The target is a DUF7674 domain-containing protein from an unclassified Mesorhizobium.

Target sequence: MAAANPTVRSQVGVRGNADAALPRWRELAKAMLPVEFAEASYNSTQHCSIYDFFFTLLPKTRLAHRDNDVDKLGRMHGFAQWAAVHPNKQIWNAAGVAFYEHLFDDDIDADAVMAWISPQVRQTVLGLWQYMLPAERFASVARSAERIPFSHQKECETAIALVAEQGPDR

Starting binder: MPPRLSDREQRQLSSALRTLVDQYRDGESPEGNLASVRNSFYRMRERMSPAVRQHEPFRAMEAFLN

In silico complex, binder last:
Amino acid sequence: MAAANPTVRSQVGVRGNADAALPRWRELAKAMLPVEFAEASYNSTQHCSIYDFFFTLLPKTRLAHRDNDVDKLGRMHGFAQWAAVHPNKQIWNAAGVAFYEHLFDDDIDADAVMAWISPQVRQTVLGLWQYMLPAERFASVARSAERIPFSHQKECETAIALVAEQGPDR
Amino acid sequence: MPPRLSDREQRQLSSALRTLVDQYRDGESPEGNLASVRNSFYRMRERMSPAVRQHEPFRAMEAFLN
Repeated sequence: MAAANPTVRSQVGVRGNADAALPRWRELAKAMLPVEFAEASYNSTQHCSIYDFFFTLLPKTRLAHRDNDVDKLGRMHGFAQWAAVHPNKQIWNAAGVAFYEHLFDDDIDADAVMAWISPQVRQTVLGLWQYMLPAERFASVARSAERIPFSHQKECETAIALVAEQGPDR
Repeated sequence: MPPRLSDREQRQLSSALRTLVDQYRDGESPEGNLASVRNSFYRMRERMSPAVRQHEPFRAMEAFLN
């Protein structure tokens, strides 16, 4: 009975169209990444914004890549991509400027990381990478964005789907 | 005399200041926004070079947040 969201949604017939039908980012973050959310909340003295969350998530995502921790990568990249395509500007902007913009600031393997980023998100954030990175590093990242398939799409989608089945309200 | 910033240092500073402004504007409450921005600033500060920390806009932000 969806349409009747306060921000809109109901049904069955008339449902699936409102921001209020999407999970709130805090509930999604708590469900997908509880340890990281707790750490970000502690560091923010109870006023954790999605920017604070991404600032905490970014170095942990880099560490998960170094450890090749596929389960964590699915949750971390799954959350980041959910945010990057979210209709709410606050959410997609934070994903851009607090996470994706800085993802290649160190010497992380661009090919390995790019396999976790959808073509839509790559296209959206390419300008951020061009601004932030030295020319040689950007050229390498841009080549990865054009050549490397989004081969970890399933892991990202599974991480979100498992949380959606459980749902904060369920 | 404050040292000159490299191109990378200048981009890092500009990105950090833009991000803090966006974070403040986009936050859910004025009290939470300021606390959040302050926490993010000190986290960013730990990653900034001594040259960036001495640069006028960075010091002005630090003074404002204190």

Nothing here was measured: every structure and outcome is a computed prediction.

## Variant 1

The binder mutations Q23K, N39W and R47M were together predicted to be harmful. Q23 had lain against target Y51 and hydrogen-bonded to target D52, while N39 had bonded to the backbone of target N43. R47 had no stable partner. The model could not place the variant reliably, so new contacts could not be read.

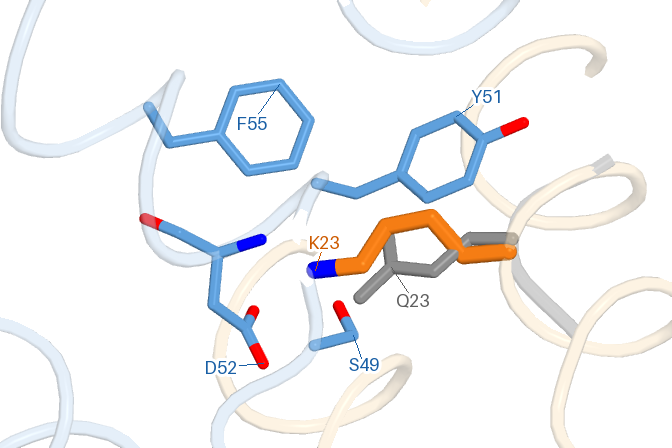
Q23K overlaid on the earlier pose near target S49, Y51, D52 and F55, with the old side chain gray, the new one orange and target residues blue. Throughout, dashed lines are the polar contacts of just the one model drawn; the text follows the consensus of the predictions, so the two can differ.

## Variant 2

With S36R and R43M, the binder underperformed the current lead, still the starting design, in silico. S36 had hydrogen-bonded to target S49 and D52, and R43 had rested on target F55. No dependable pose emerged, perhaps because arginine was too large for the serine's place.

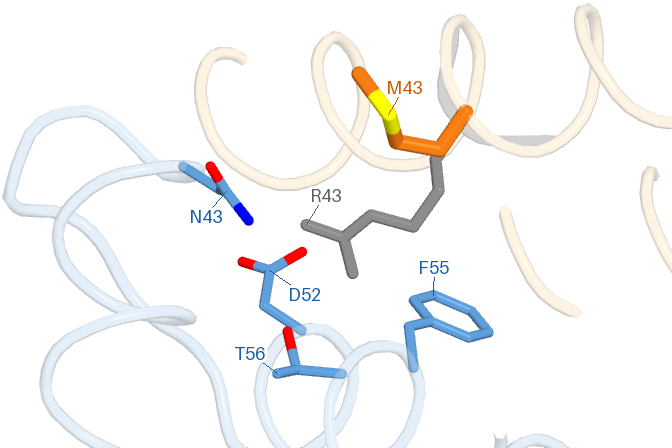
R43M overlaid on the earlier pose, with target N43, D52, F55 and T56.

## Variant 3

Q23R and E28M made binding less likely, by the model. Methionine could not keep the salt bridge from the binder's loop residue E28 to target R26, and arginine replaced the glutamine beside target Y51 and D52. The pose was uncertain, and either change could have been responsible.

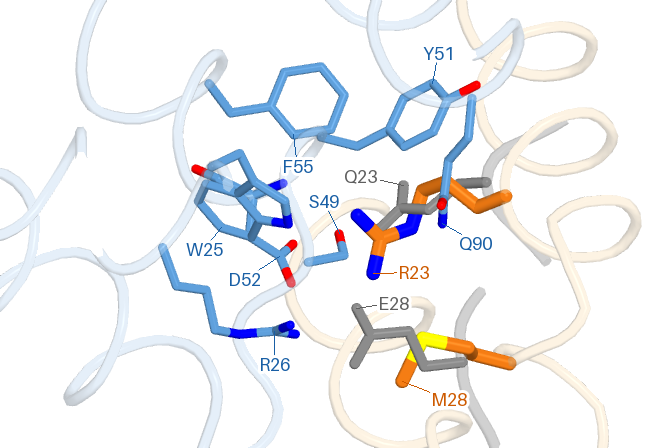
Q23R and E28M overlaid on the earlier pose, with target R26, Y51 and D52.

## Variant 4

Combining Q23M, D26V and S40W was predicted to be harmful. Binder Q23 and S40 had hydrogen-bonded to target D52, and D26 to target Y51. Greasier side chains may have left those polar groups unpartnered, though the pose was too doubtful to tell.

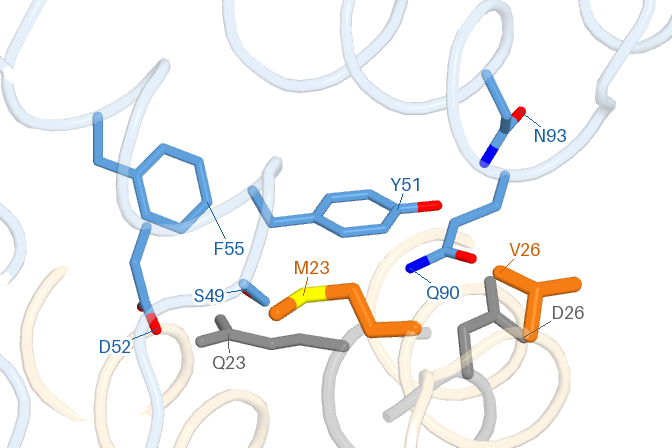
D26V and Q23M, with target Y51, D52, Q90 and N93.

## Variant 5

The variant carrying R11L, R18F and R25E underperformed in silico. R11 had bonded to the backbone of target Y131, R18 had formed a salt bridge with target E101, and R25 had no regular contact. Leucine and phenylalanine could supply neither interaction, which may explain why no clear pose formed.

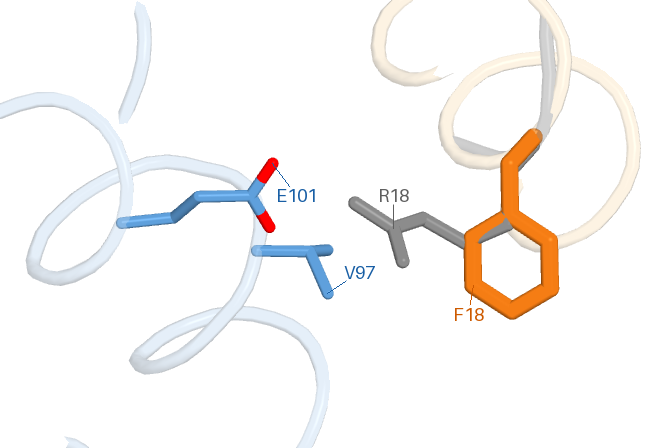
R18F overlaid on the earlier pose, with target V97 and E101.

## Variant 6

By the model, R11W with A35Y was less likely to bind. R11 had both leaned on and hydrogen-bonded to target Y131, whereas A35 had only grazed target T45. The two bulky rings may have fitted poorly, but the placement was unreliable.

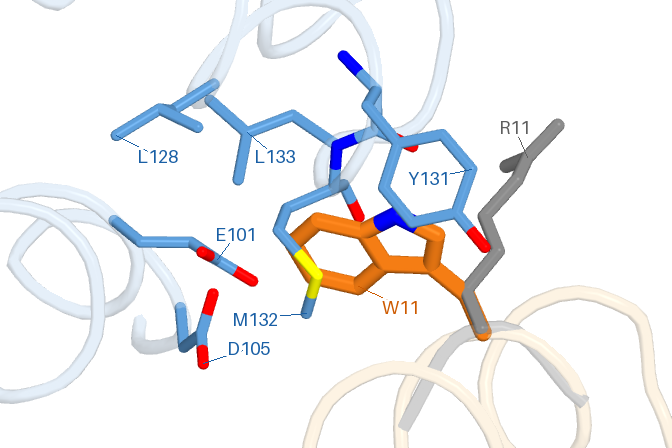
R11W overlaid on the earlier pose, with target Y131, M132 and L133.

## Variant 7

D22Y, Q23D and S36L proved harmful in the prediction. Binder D22 and Q23 had flanked target Y51, bonding to target N93 and D52 respectively, and S36 had bonded to target S49 and D52. With all these disturbed and no trustworthy pose, no single mutation could be blamed.

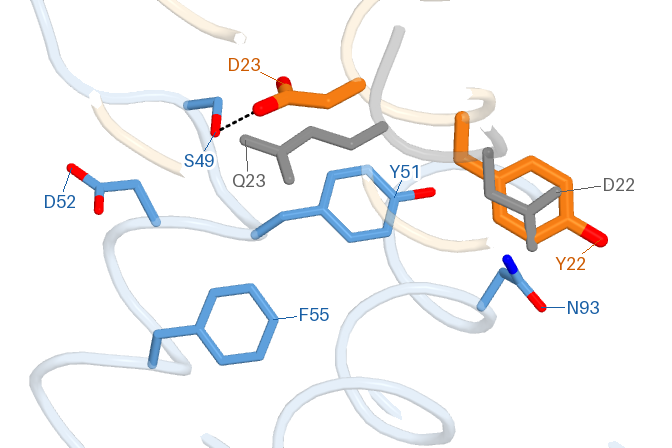
D22Y and Q23D, with target Y51, D52 and N93.

## Variant 8

R11M and S14I underperformed in silico. Both positions faced target Y131, although S14 only brushed it. Methionine kept much of arginine's reach but could not donate its hydrogen bond, a possible reason why the binder found no settled position.

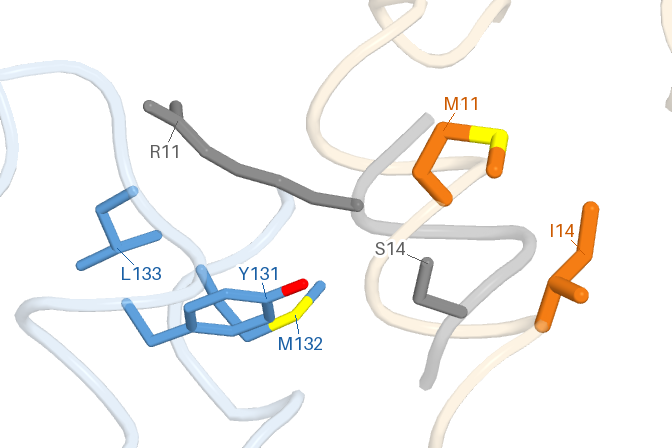
R11M and S14I overlaid on the earlier pose, with target Y131, M132 and L133.

## Variant 9

A binder with D22V, N39H and R47E was less likely to bind, by the model. Valine could not reproduce D22's hydrogen bond to target N93, and histidine altered the residue bonded to the backbone of target N43. R47 had lacked a lasting contact, and the uncertain pose left its charge reversal uninterpretable.

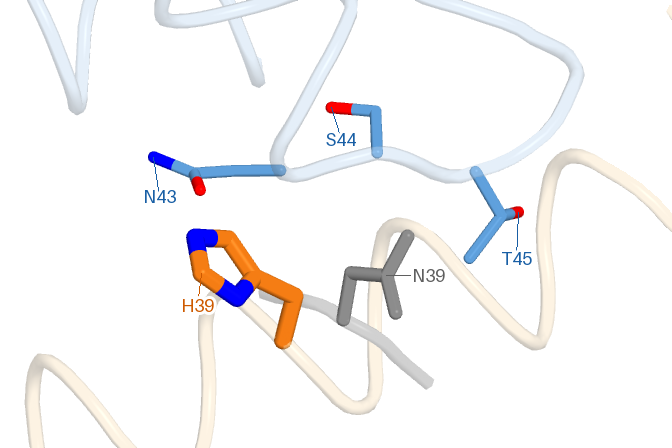
N39H, with target N43, S44 and T45.

## Variant 10

The pair R11Q and A35R was predicted to be harmful, again without a credible pose. Glutamine can donate hydrogen bonds but may have been too short to reach the backbone of target Y131. Arginine also added bulk and charge where alanine had skimmed target T45.

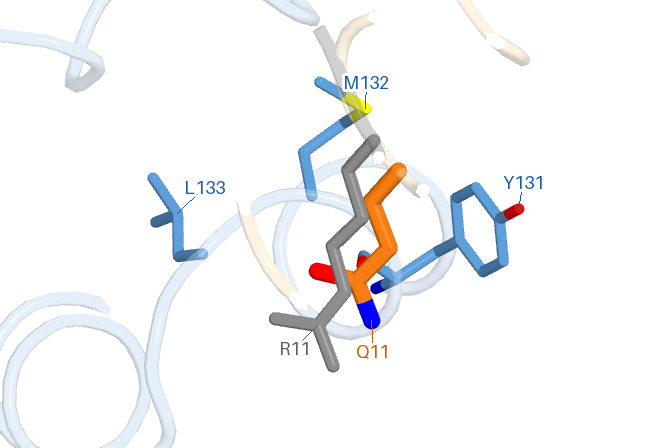
R11Q, with target Y131, M132 and L133.

## Variant 11

With Q12R and S14N, the binder outperformed the starting design in silico and became the current lead. Q12 had hardly reached target M132, but R12 formed a salt bridge with target D105. N14 turned a glancing contact with target Y131 into a hydrogen bond. Both mutations put underused positions to work, so either may have helped.

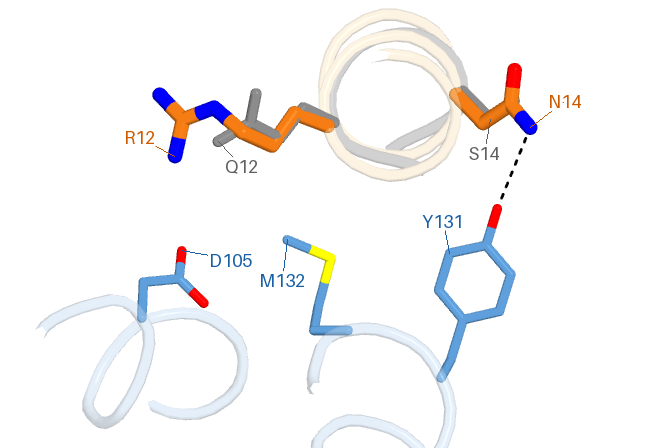
Q12R and S14N, with target D105, Y131 and M132.

## Variant 12

D22S and D26P were predicted to be very harmful, and the pose became unreliable. Both aspartates had gripped the target patch formed by Y51, Q90 and N93. Serine is shorter, while proline lacks a backbone NH and may have distorted the end of the first helix.

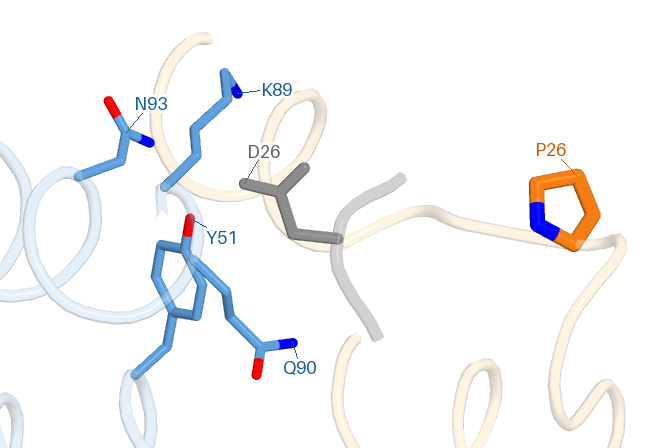
D26P overlaid on the earlier pose, with target Y51, Q90 and N93.

## Variant 13

Q23D, G32N and S40T made binding more likely, by the model, and were carried forward as the current lead. D23 stayed against target Y51 but hydrogen-bonded to target S49 instead of D52. T40 also gave up its bond to D52 while keeping contact with target F55, and N32 settled against target H47.

Elsewhere, binder R43 reached target T56 and binder R47 reached target H102, despite nearing the like charge of target R62. The second helix may have seated better. Q23D had also appeared in variant 7, a reminder that a losing combination does not condemn each member.

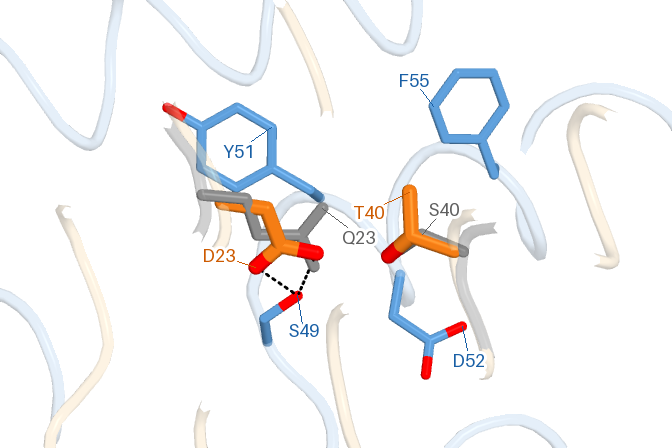
Q23D and S40T, with the old binder overlaid on the new pose, beside target S49, Y51, D52 and F55.

## Variant 14

The set N14D, N39Y and R47E underperformed by a wide margin in silico, and the binder adopted a different pose. Y39 lay against target W92, N93, G96, V97 and L128, far from N39's hydrogen bond to target S44. E47 lost R47's salt bridge with target D105, and D14 lost what had become a faint contact with target Y131. New hydrophobic packing apparently did not repay the lost arrangement.

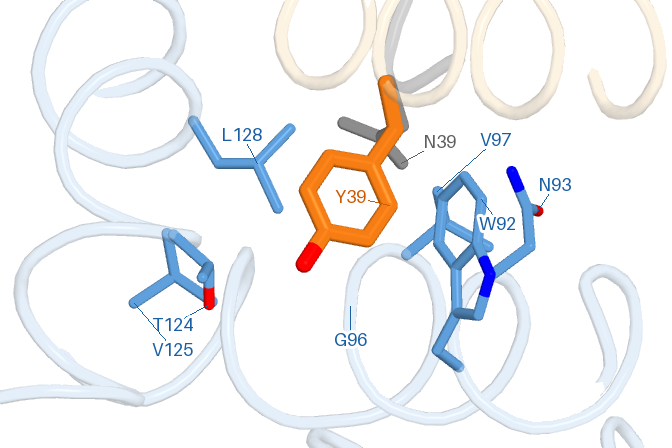
N39Y, with the old binder overlaid on the new pose, beside target W92, N93, V97 and L128.

## Variant 15

R12F with D26Q was much less likely to bind, by the model. Phenylalanine could not retain R12's salt bridge with target D105, and glutamine lengthened and neutralized a side chain fitted against target Y51 and Q90. Either might explain the lack of a convincing pose.

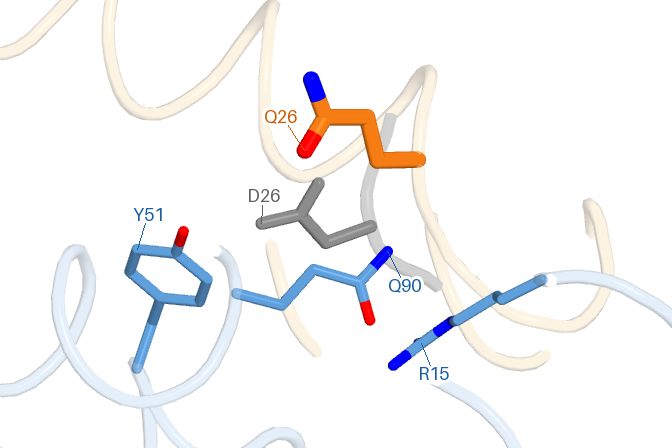
D26Q overlaid on the earlier pose, with target R15, Y51 and Q90.

## Variant 16

Together, R11Q, N14Q and R43A were predicted to be strongly harmful, leaving the pose unresolved. In the current lead, R43 formed a salt bridge with target D52, bonded to target T56 and lay across target F55, all beyond alanine's reach. R11's hold on target Y131 was also at stake, while N14 had contributed little contact.

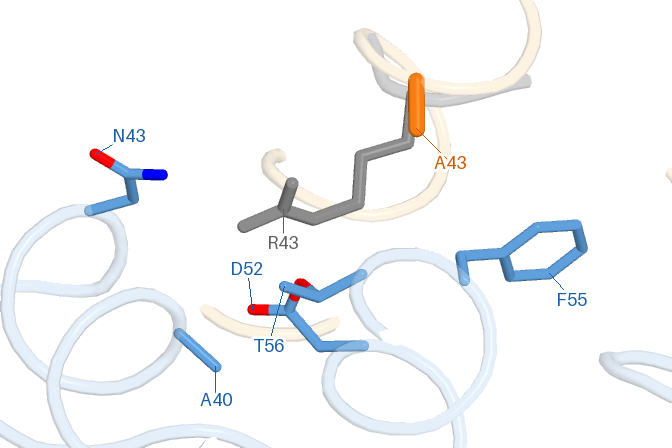
R43A overlaid on the earlier pose, with target D52, F55 and T56.

## Variant 17

N14S and D23Q, both returns to starting residues, greatly underperformed in silico. Local contacts did not explain this: position 14 still grazed target Y131, and Q23 kept D23's contacts with target S49 and Y51. Farther away, binder T19 gained target Y51, but binder S15, R43 and R47 lost their packing against target M132, T56 and H102, respectively. The fit may have shifted subtly.

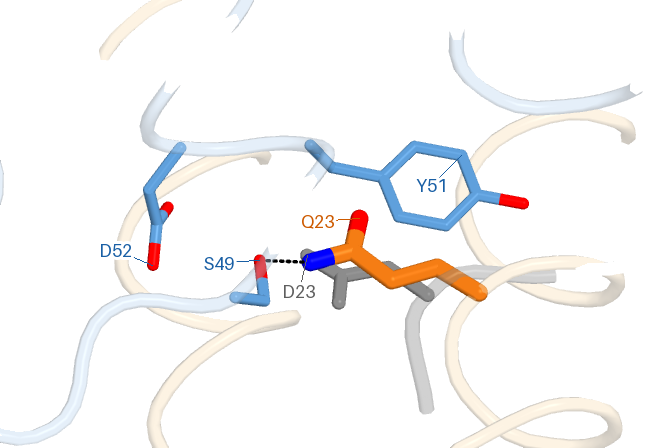
D23Q, with target S49, Y51 and D52.

## Variant 18

A35E and M44I were predicted to be helpful and were kept. A35 had no steady partner, whereas E35 rested against target S44 and hydrogen-bonded to the side chain and backbone of target T45. I44 preserved methionine's contact with target F55. Binder R8 also bonded to the backbone of target D105, T19 met target Y51, and N32 moved from target H47 to Q46. Glutamate's hold on the loop was a plausible cause, though it was never tested alone.

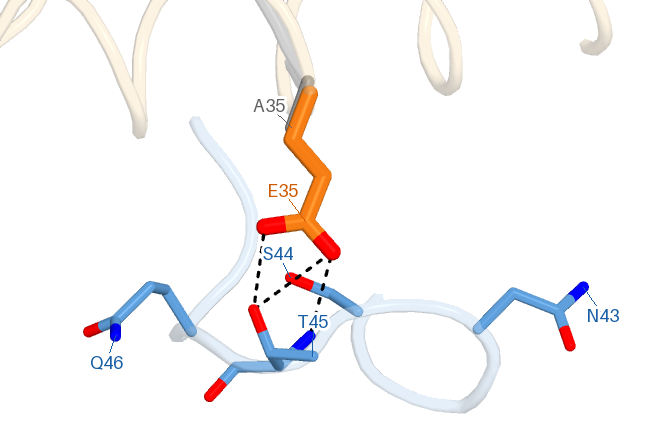
A35E, with target N43, S44, T45 and Q46.

## What the predictions favor

Variant 18 was the best design, carrying Q12R, S14N, Q23D, G32N, A35E, S40T and M44I. It far outperformed the start in silico, with a confidently modelled interface.

Final binder: MPPRLSDREQRRLNSALRTLVDDYRDGESPENNLESVRNTFYRIRERMSPAVRQHEPFRAMEAFLN

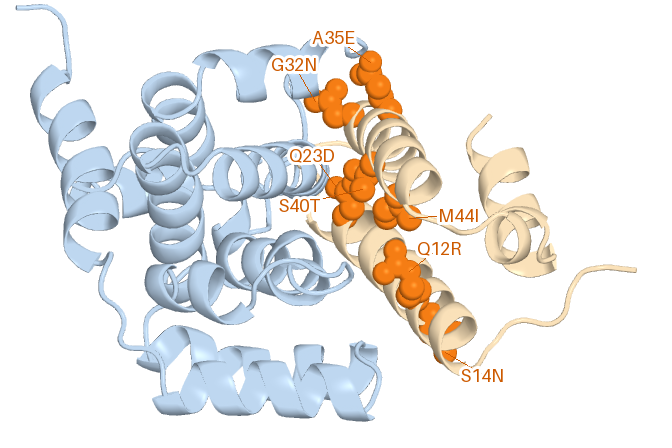
The final complex, with the target pale blue, the binder pale orange and side chains that differ from the start as orange spheres.

The predictions favored compact side chains at binder T19, T40 and I44, covering the target's aromatic patch of Y51 and F55. Around it, they favored hydrogen-bonding residues: binder D22 toward target N93, D26 toward target Y51, D23 and S36 toward target S49, and E35 toward target T45.

Arginines suited the target's acids and backbone groups. Binder R12 and R47 paired with target D105, R43 paired with target D52, and R8 and R11 bonded to the backbone of target D105 and Y131. Binder S15 bonded to target E101, and E28 complemented target R26.

The predictions disfavored swapping this polar network for hydrophobic or bulky residues, and every variant that replaced binder R11, D22, D26 or R43 lost ground. Because mutations always came in groups, these preferences remain inferences. The gains came with preserving those anchors while giving weakly engaged positions polar side chains that could reach a partner.